Q: The target is a Bacteroidota thioredoxin, with a tryptophan just ahead of its active-site cysteines. How does this minibinder meet that residue?

Target sequence: MIAKFKNIINCKRPVLVDFYADWCGPCKQMPPILKQVKSELTENIKIIKVDVDRNPNIASKYKIRSIPTLMLFKDGELKWSGMGVRPASEVKSIVEQYL

Starting binder: GPYELTEEDRERLRRALEEMRRARSGREAFRIFRRAMSEVSEGWAGAPEAIMLYRVIREMVRRGASAEELVRLFEAALRGDFEPLRRARRELAR

Folding the sequences together gives this model.
């Protein structure tokens, strides 16, 4: 899992990662936000979701202390992270800084 | 702070707690707890203490914990007392 994750984020295209859990009420607000971001940025962004309960090693490595948490990677490097639910316009603006 | 509960969410969780008290098993109480956590709209359900609470309760249930044991931790957490949770976590690590 962690090795596969490292391969996924090692990408020239920005990779936006949504750390979530199924039991987390506020996490349910993220899917429509991410759908909007993906629809506006299309192939310029890759979006993946990581369930922190099924991927404890990944959550531990990136020190996920709260959920939802978004992280933006490019070329395998963490460029930005944000805790909590954020509007699609903010997320899009952040991703655009790294296109 | 950013992990505070609204009065509505707090009442929702208190109602779930009472439902858990009437549960016939730890597994039934856990299902009630999990549903309640998923229904909280505020960030509390995603806070570090809430994540620890969920994980500790889940492991306690896997080890056969009773509904009463789960209620004790959840009730304390709702009043902001996380020491029972930390103690339970340490005991699970042994």
């Amino acid at each position: 899992m962690i090795a596969k994750f490292k391969n996924i984020i090692n990408c020239k295209r920005p990779v936006l990662v949504d750390f979530y859990a199924d039991w987390c009420g506020p996490c349910k607000q993220m899917p429509p936000i991410l759908k909007q971001v993906k629809s506006e940025l299309t192939e310029n962004i890759k979006i993946i979701k990581v369930d922190v309960d099924r991927n404890p090693n990944i959550a531990s490595k990136y020190k996920i202390r709260s959920i939802p948490t978004l992280m933006l990677f490019k070329d395998g490097e963490l460029k930005w992270s944000g805790m909590g639910v954020r509007p699609a316009s903010e997320v899009k603006s952040i991703v655009e800084q790294y296109l | 702070g950013p992990y505070e509960l609204t009065e509505e969410d707090r009442e929702r969780l208190r109602r779930a707690l009472e439902e858990m008290r009437r549960a016939r098993s730890g597994r039934e109480a856990f299902r009630i707890f999990r549903r309640a956590m998923s229904e909280v709209s505020e960030g509390w359900a995603g806070a570090p203490e809430a994540i620890m609470l969920y994980r500790v309760i889940r492991e306690m249930v896997r080890r056969g914990a009773s509904a009463e044991e789960l209620v004790r931790l959840f009730e304390a957490a709702l009043r902001g007392d996380f020491e029972p949770l930390r103690r339970a976590r340490r005991e699970l690590a042994r």

A: Every structure and outcome here is a computational prediction, and none comes from an assay. The tryptophan is target W23, and binder R34, M37 and S38 in helix 2 and I51 and Y54 in helix 3 gather around it. The loop between those helices runs past target P26 and I67, while binder R55 and R58 form salt bridges with target D53. Each step makes its swaps in the baseline, the best binder so far.

Q: In which direction does A47I push binding?

A: Sharply downward, in the prediction. Binder A47 sits in the loop and only grazes target R65 and S66. With isoleucine there, no reliable binding pose emerges. A bulky, branched side chain may crowd the target or strain the loop. The starting design remains the baseline.

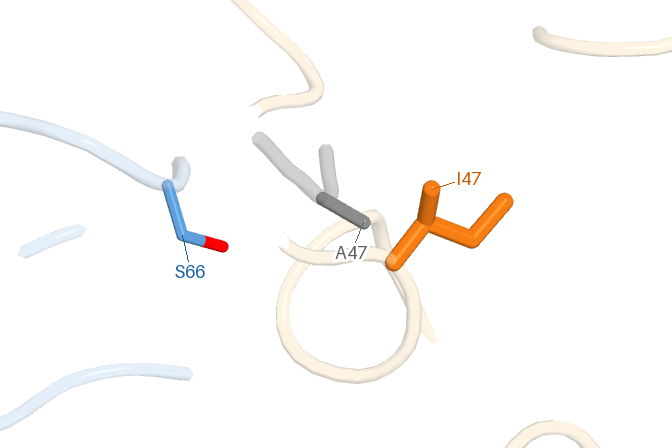
A47I near target S66, with the old side chain in gray, the new one in orange and the target in blue. The close-ups each come from a single predicted structure, whose polar contacts are dashed; some don't hold up in repeat predictions, and the text doesn't count them.

Q: Predict the consequence of G43P for target engagement.

A: Probably stronger engagement. This loop position brushes target P26 both before and after, so the contacts don't explain the gain. Proline restricts the backbone and may help hold the loop in a useful shape. G43P joins the baseline.

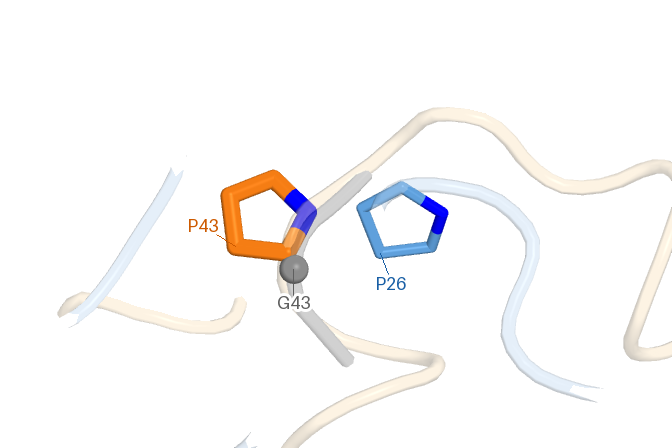
G43P beside target P26.

Q: Would you expect Y3F with A45D to destabilise the complex?

A: Yes, it is likely severely destabilised. In the baseline, binder Y3 lightly touches target S66 and binder A45 rests against target P26; the variant has no dependable pose. A charge against the nonpolar proline ring could be costly, but the loss of the tyrosine hydroxyl is not tested separately. Neither swap is kept.

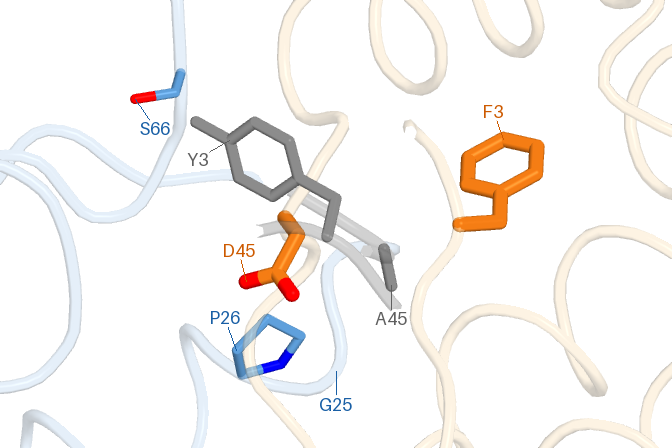
A45D and Y3F, laid onto the earlier design's pose, with target G25, P26 and S66.

Q: Does the variant with Y54E and R58K bind more tightly than the baseline does?

A: No, it is predicted to bind far less tightly. In helix 3, Y54 lies against target W23 and R58 pairs with target D53, and the variant's placement becomes uncertain. Lysine keeps the positive charge, whereas glutamate removes an aromatic ring and puts an acid near D53. That makes Y54E the likelier cause, though only by inference. The baseline stands.

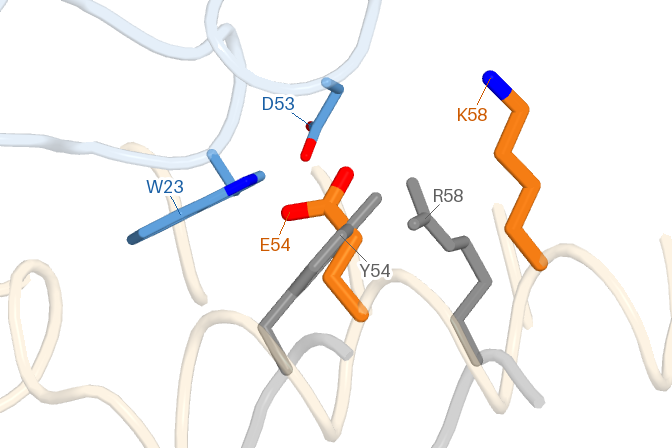
Y54E and R58K with target W23 and D53.

Q: How does S41L with G46N stack up against the baseline on binding?

A: Far behind it, as modelled. Binder S41 has a hydrogen bond to target Q29 involving the backbone, and binder G46 bonds backbone to backbone with target I67. The variant finds no convincing pose. Both swaps add bulk where the loop runs close to the target, so either could be responsible. Both are dropped.

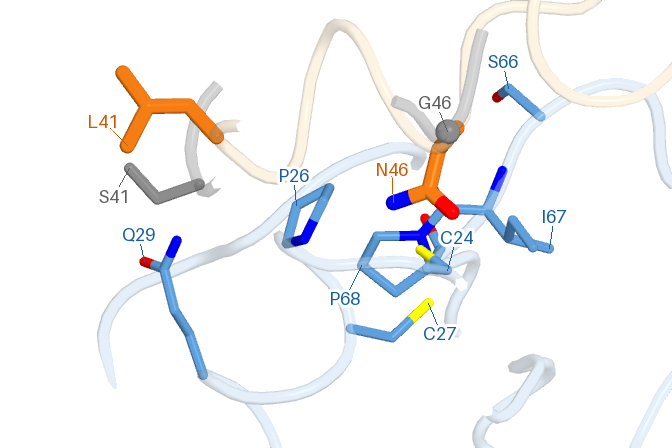
G46N and S41L, laid onto the earlier design's pose, with target residues including P26, Q29 and I67.

Q: In which direction do S41G and A47E push binding?

A: Steeply downward, by prediction. Binder G41 keeps the bond to target Q29, but E47 finds no lasting partner despite the nearby target R65, and binder P48 loses its packing against that arginine. Another large residue at 47 may be unsettling the loop, although glycine at 41 could also loosen it. The baseline is unchanged.

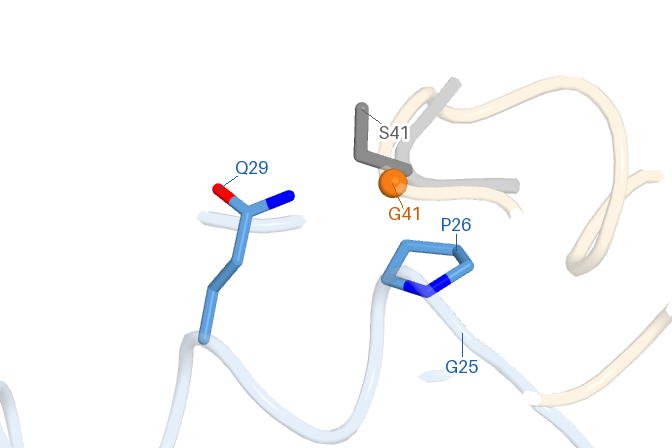
S41G with target G25, P26 and Q29.

Q: Predict the consequence of A47M for target engagement.

A: Probably much weaker engagement. Alanine's light touch on target R65 and S66 gives way to a complex with no trustworthy pose. Methionine is flexible and unbranched yet fares like isoleucine, which suggests that size is the problem. The swap is discarded.

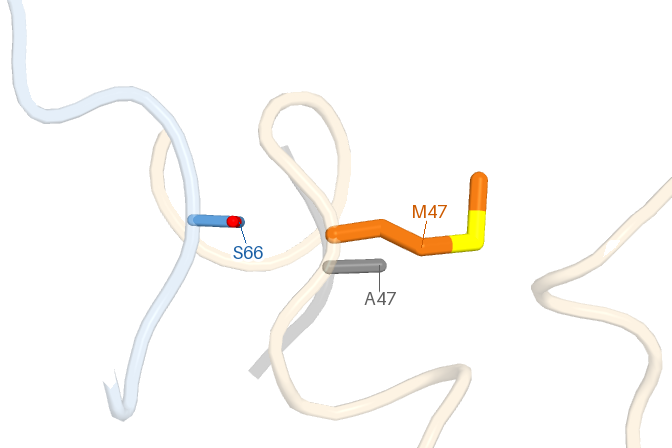
A47M near target S66.

Q: Would you expect A47G with I51Y to destabilise the complex?

A: No, the complex is likely stabilised. Binder I51 in helix 3 contacts target W23, S66 and I67; tyrosine keeps these and extends to V52, I64 and R65. G47 skims target R65, S66 and now I67. Binder Y54 gains packing and a hydrogen bond with target D53, while binder P48 stops packing against R65.

The larger ring plausibly fills the space between W23 and the target's neighbouring loop, and glycine may allow a closer approach. The credit cannot be divided, and both swaps enter the baseline.

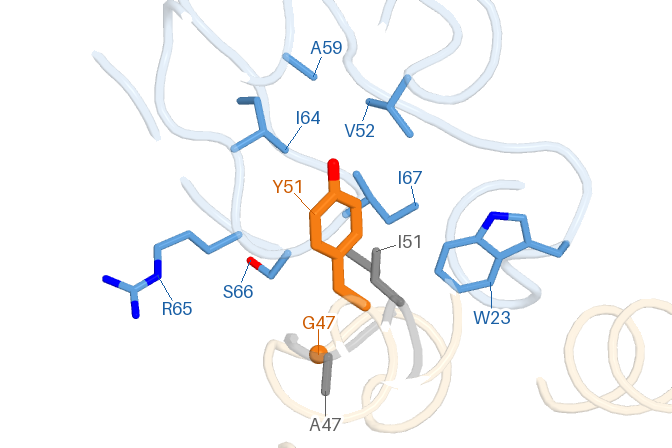
I51Y and A47G with target W23, V52, A59 and I64 through I67.

Q: Does the variant with M37W and S41T bind more tightly than the baseline does?

A: No, far less tightly in the prediction. Binder W37 leans on target W23 as methionine does. T41 loses serine's bond to target Q29 and only brushes G25, P26 and Q29. Either the big indole or threonine's extra methyl could disturb the fit. Neither carries forward.

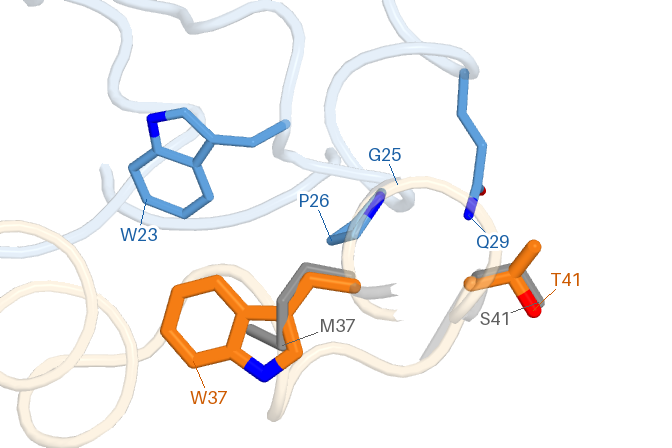
S41T and M37W with target W23, G25, P26 and Q29.

Q: How does G46F with G47N stack up against the baseline on binding?

A: It is predicted to fall far behind. Binder G46 supplies the backbone bond to target I67, and G47 passes lightly over target R65 to I67. Replacing both leaves no credible pose, perhaps because this stretch needs glycine's small size or backbone freedom. The glycines stay.

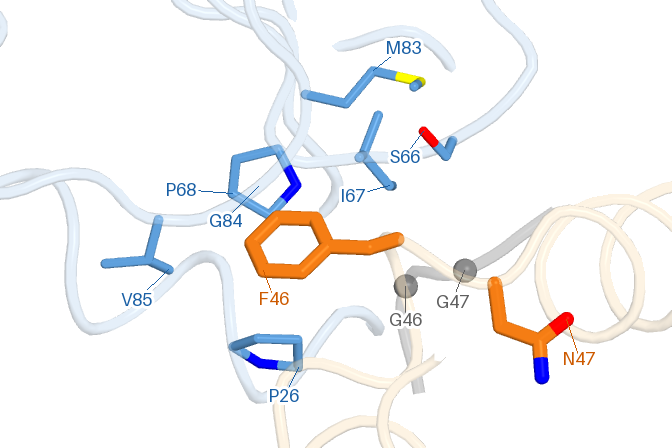
G46F and G47N, laid onto the earlier design's pose, with target residues including P26, S66, I67 and V85.

Q: In which direction do M37L and P48K push binding?

A: Nowhere much; predicted binding stays put. Binder L37 still lies against target W23 and makes a backbone bond with target G25. Binder P48 nestles against target S66, whereas K48 only grazes R65 and S66, and binder Y54 loses its contacts with target D53. Leucine seems a fair substitute for methionine, though gains and losses may cancel. The baseline holds.

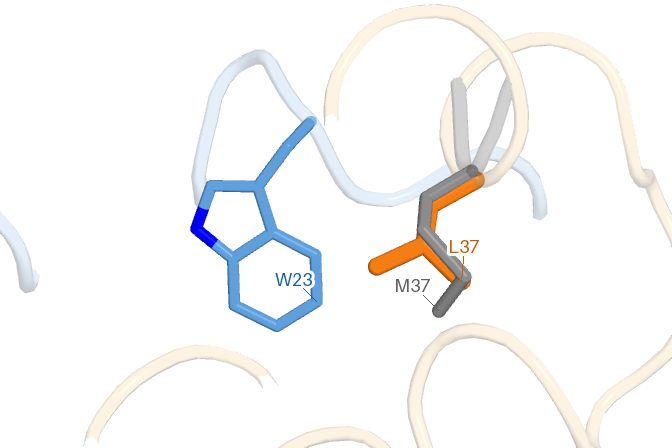
M37L beside target W23.

Q: Predict the consequence of G46P for target engagement.

A: Probably far weaker engagement. Glycine's backbone bond to target I67 is replaced by no well-defined pose at all. Proline adds bulk, limits backbone angles and lacks an amide hydrogen, any of which could spoil so close an approach. This lone swap shows that 46 is sensitive in its own right, and it is set aside.

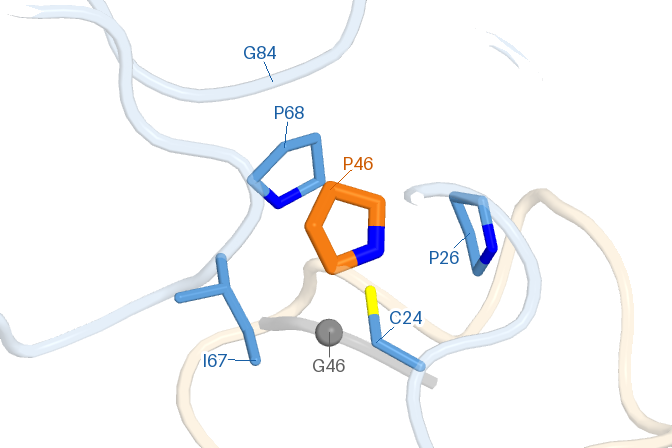
G46P with target C24, P26, I67, P68 and G84.

Q: Would you expect E42A with G46M to destabilise the complex?

A: Yes, it is likely destabilised a great deal. Binder position 42 just brushes target P26 either way. M46 presses against P26 but loses the backbone bond to target I67, and binder P48 comes away from target S66. The new side chain may prop the loop off the surface, though E42A could contribute. Neither is retained.

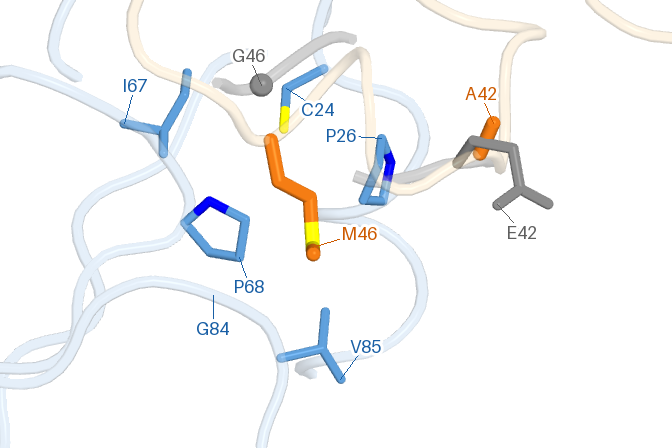
G46M and E42A with target residues including P26, I67 and V85.

Q: Does the S38L variant bind more tightly than the baseline does?

A: No, it is expected to bind much less tightly. Binder S38 in helix 2 sits against target W23 and has backbone hydrogen bonds with W23 and K28. Leucine keeps all of this and adds packing against K28, so the contacts don't account for the drop. A branched, oily side chain may suit the polar surroundings of target D22 and K28 poorly. Serine stays.

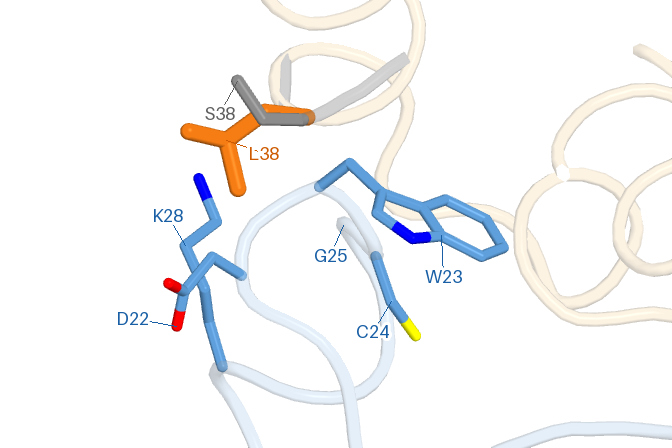
S38L with target D22, W23, C24, G25 and K28.

Q: How does S38Q with G46L stack up against the baseline on binding?

A: Far behind, as computed. Binder Q38 keeps serine's contacts and adds a hydrogen bond to the backbone of target D22. L46 keeps the I67 bond, adds one to target S66 and meets target W23, C24 and P26, while binder W44 gains a backbone bond with target V85.

However, binder A45 loses its packing on P26, and binder P48 and Y51 lose theirs on S66. The loop seems to shift to accommodate leucine, though glutamine's share is unknown. The baseline remains.

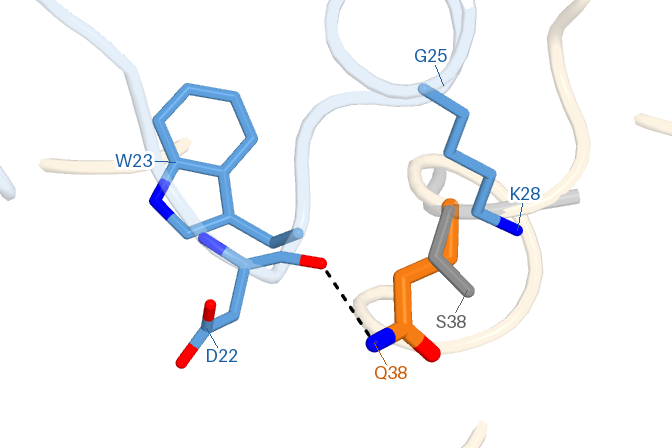
S38Q with target D22, W23, G25 and K28.

Q: In which direction do V40I and E42S push binding?

A: Upward, in the prediction. Before and after, binder position 40 only skims target G25 and P26, and 42 skims P26. Binder Y54 even loses its contacts with target D53, so the interface offers no clear explanation. The swaps may act through the loop's own shape. Both join the baseline.

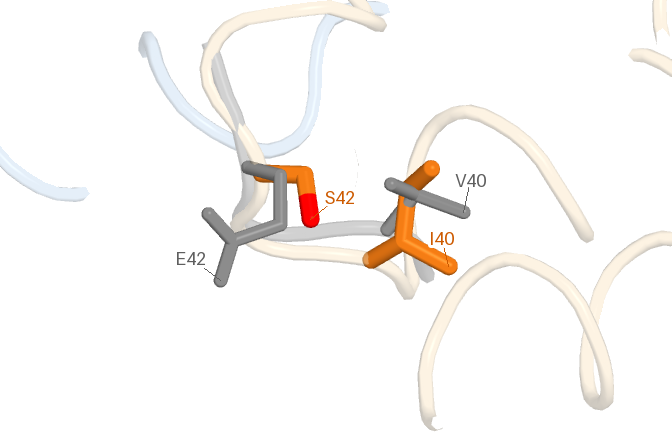
V40I and E42S, with no target residue close enough to be drawn.

Q: Predict the consequence of S38N for target engagement.

A: Probably no change in engagement. Asparagine preserves serine's contacts and adds hydrogen bonds to target K28 and the backbone of target D22. Exposed bonds like these compete with water and may bring little net gain. Since asparagine is near leucine in size, polarity seems to matter here. The baseline keeps serine.

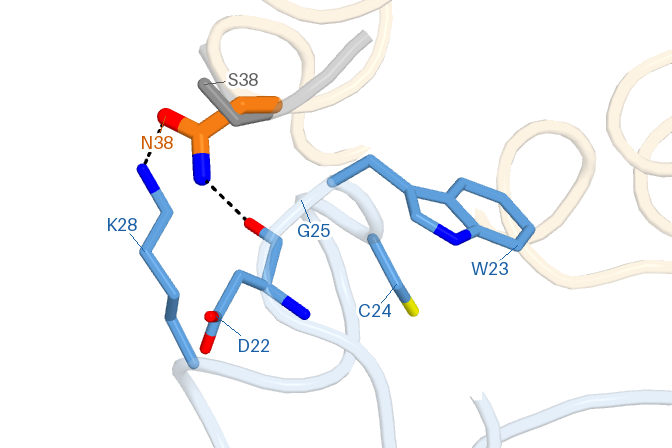
S38N with target D22, W23, C24, G25 and K28.

Q: Would you expect R34A with A50N to destabilise the complex?

A: No, its stability likely stays about the same. Binder R34 lies along target W23, which alanine hardly reaches, and position 50 in helix 3 only grazes W23 in either form. The arginine's contact appears dispensable, unless N50 compensates. Neither swap is adopted.

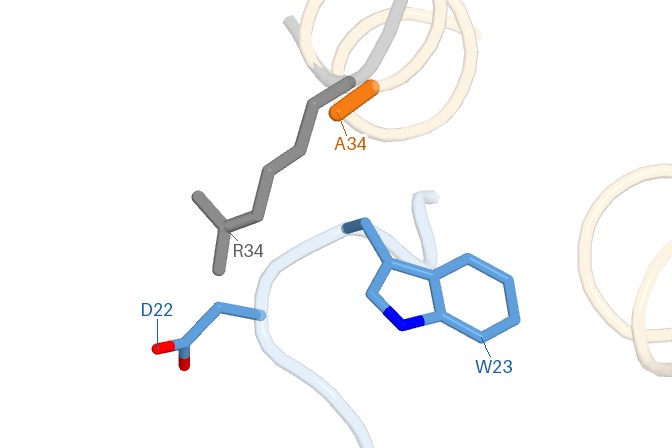
R34A with target D22 and W23.

Q: Which design comes out best overall?

A: The one carrying V40I, E42S, G43P, A47G and I51Y. It is predicted to bind far better than the start, with a confidently modelled interface.

Final binder: GPYELTEEDRERLRRALEEMRRARSGREAFRIFRRAMSEISSPWAGGPEAYMLYRVIREMVRRGASAEELVRLFEAALRGDFEPLRRARRELAR

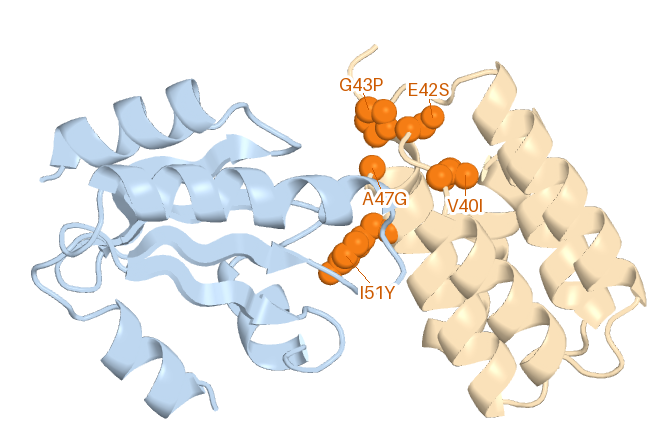
The whole final complex, with the target in pale blue, the binder in pale orange and side chains that differ from the start as orange spheres.

Q: What does this target want from a binder?

A: The predictions favor enclosing target W23, with binder Y51 reaching across to target V52 and I64 through I67, Y54 against the tryptophan, and R58 pairing with target D53. In helix 2, they favor methionine or leucine at 37 and a compact polar residue, serine or asparagine, at 38.

In the loop, they favor small residues that let the backbone approach: S41 at target Q29, A45 against target P26, G46 bonded to target I67, and glycine or alanine at 47. The more peripheral I40, S42 and P43 may help by shaping that loop.

They disfavor replacing G46, adding bulk at 47 and putting leucine at 38. Acids at 45 or 54, tryptophan at 37 and changes to S41 also look risky, though these appear only alongside other swaps. Extra contacts alone do not ensure better predicted binding.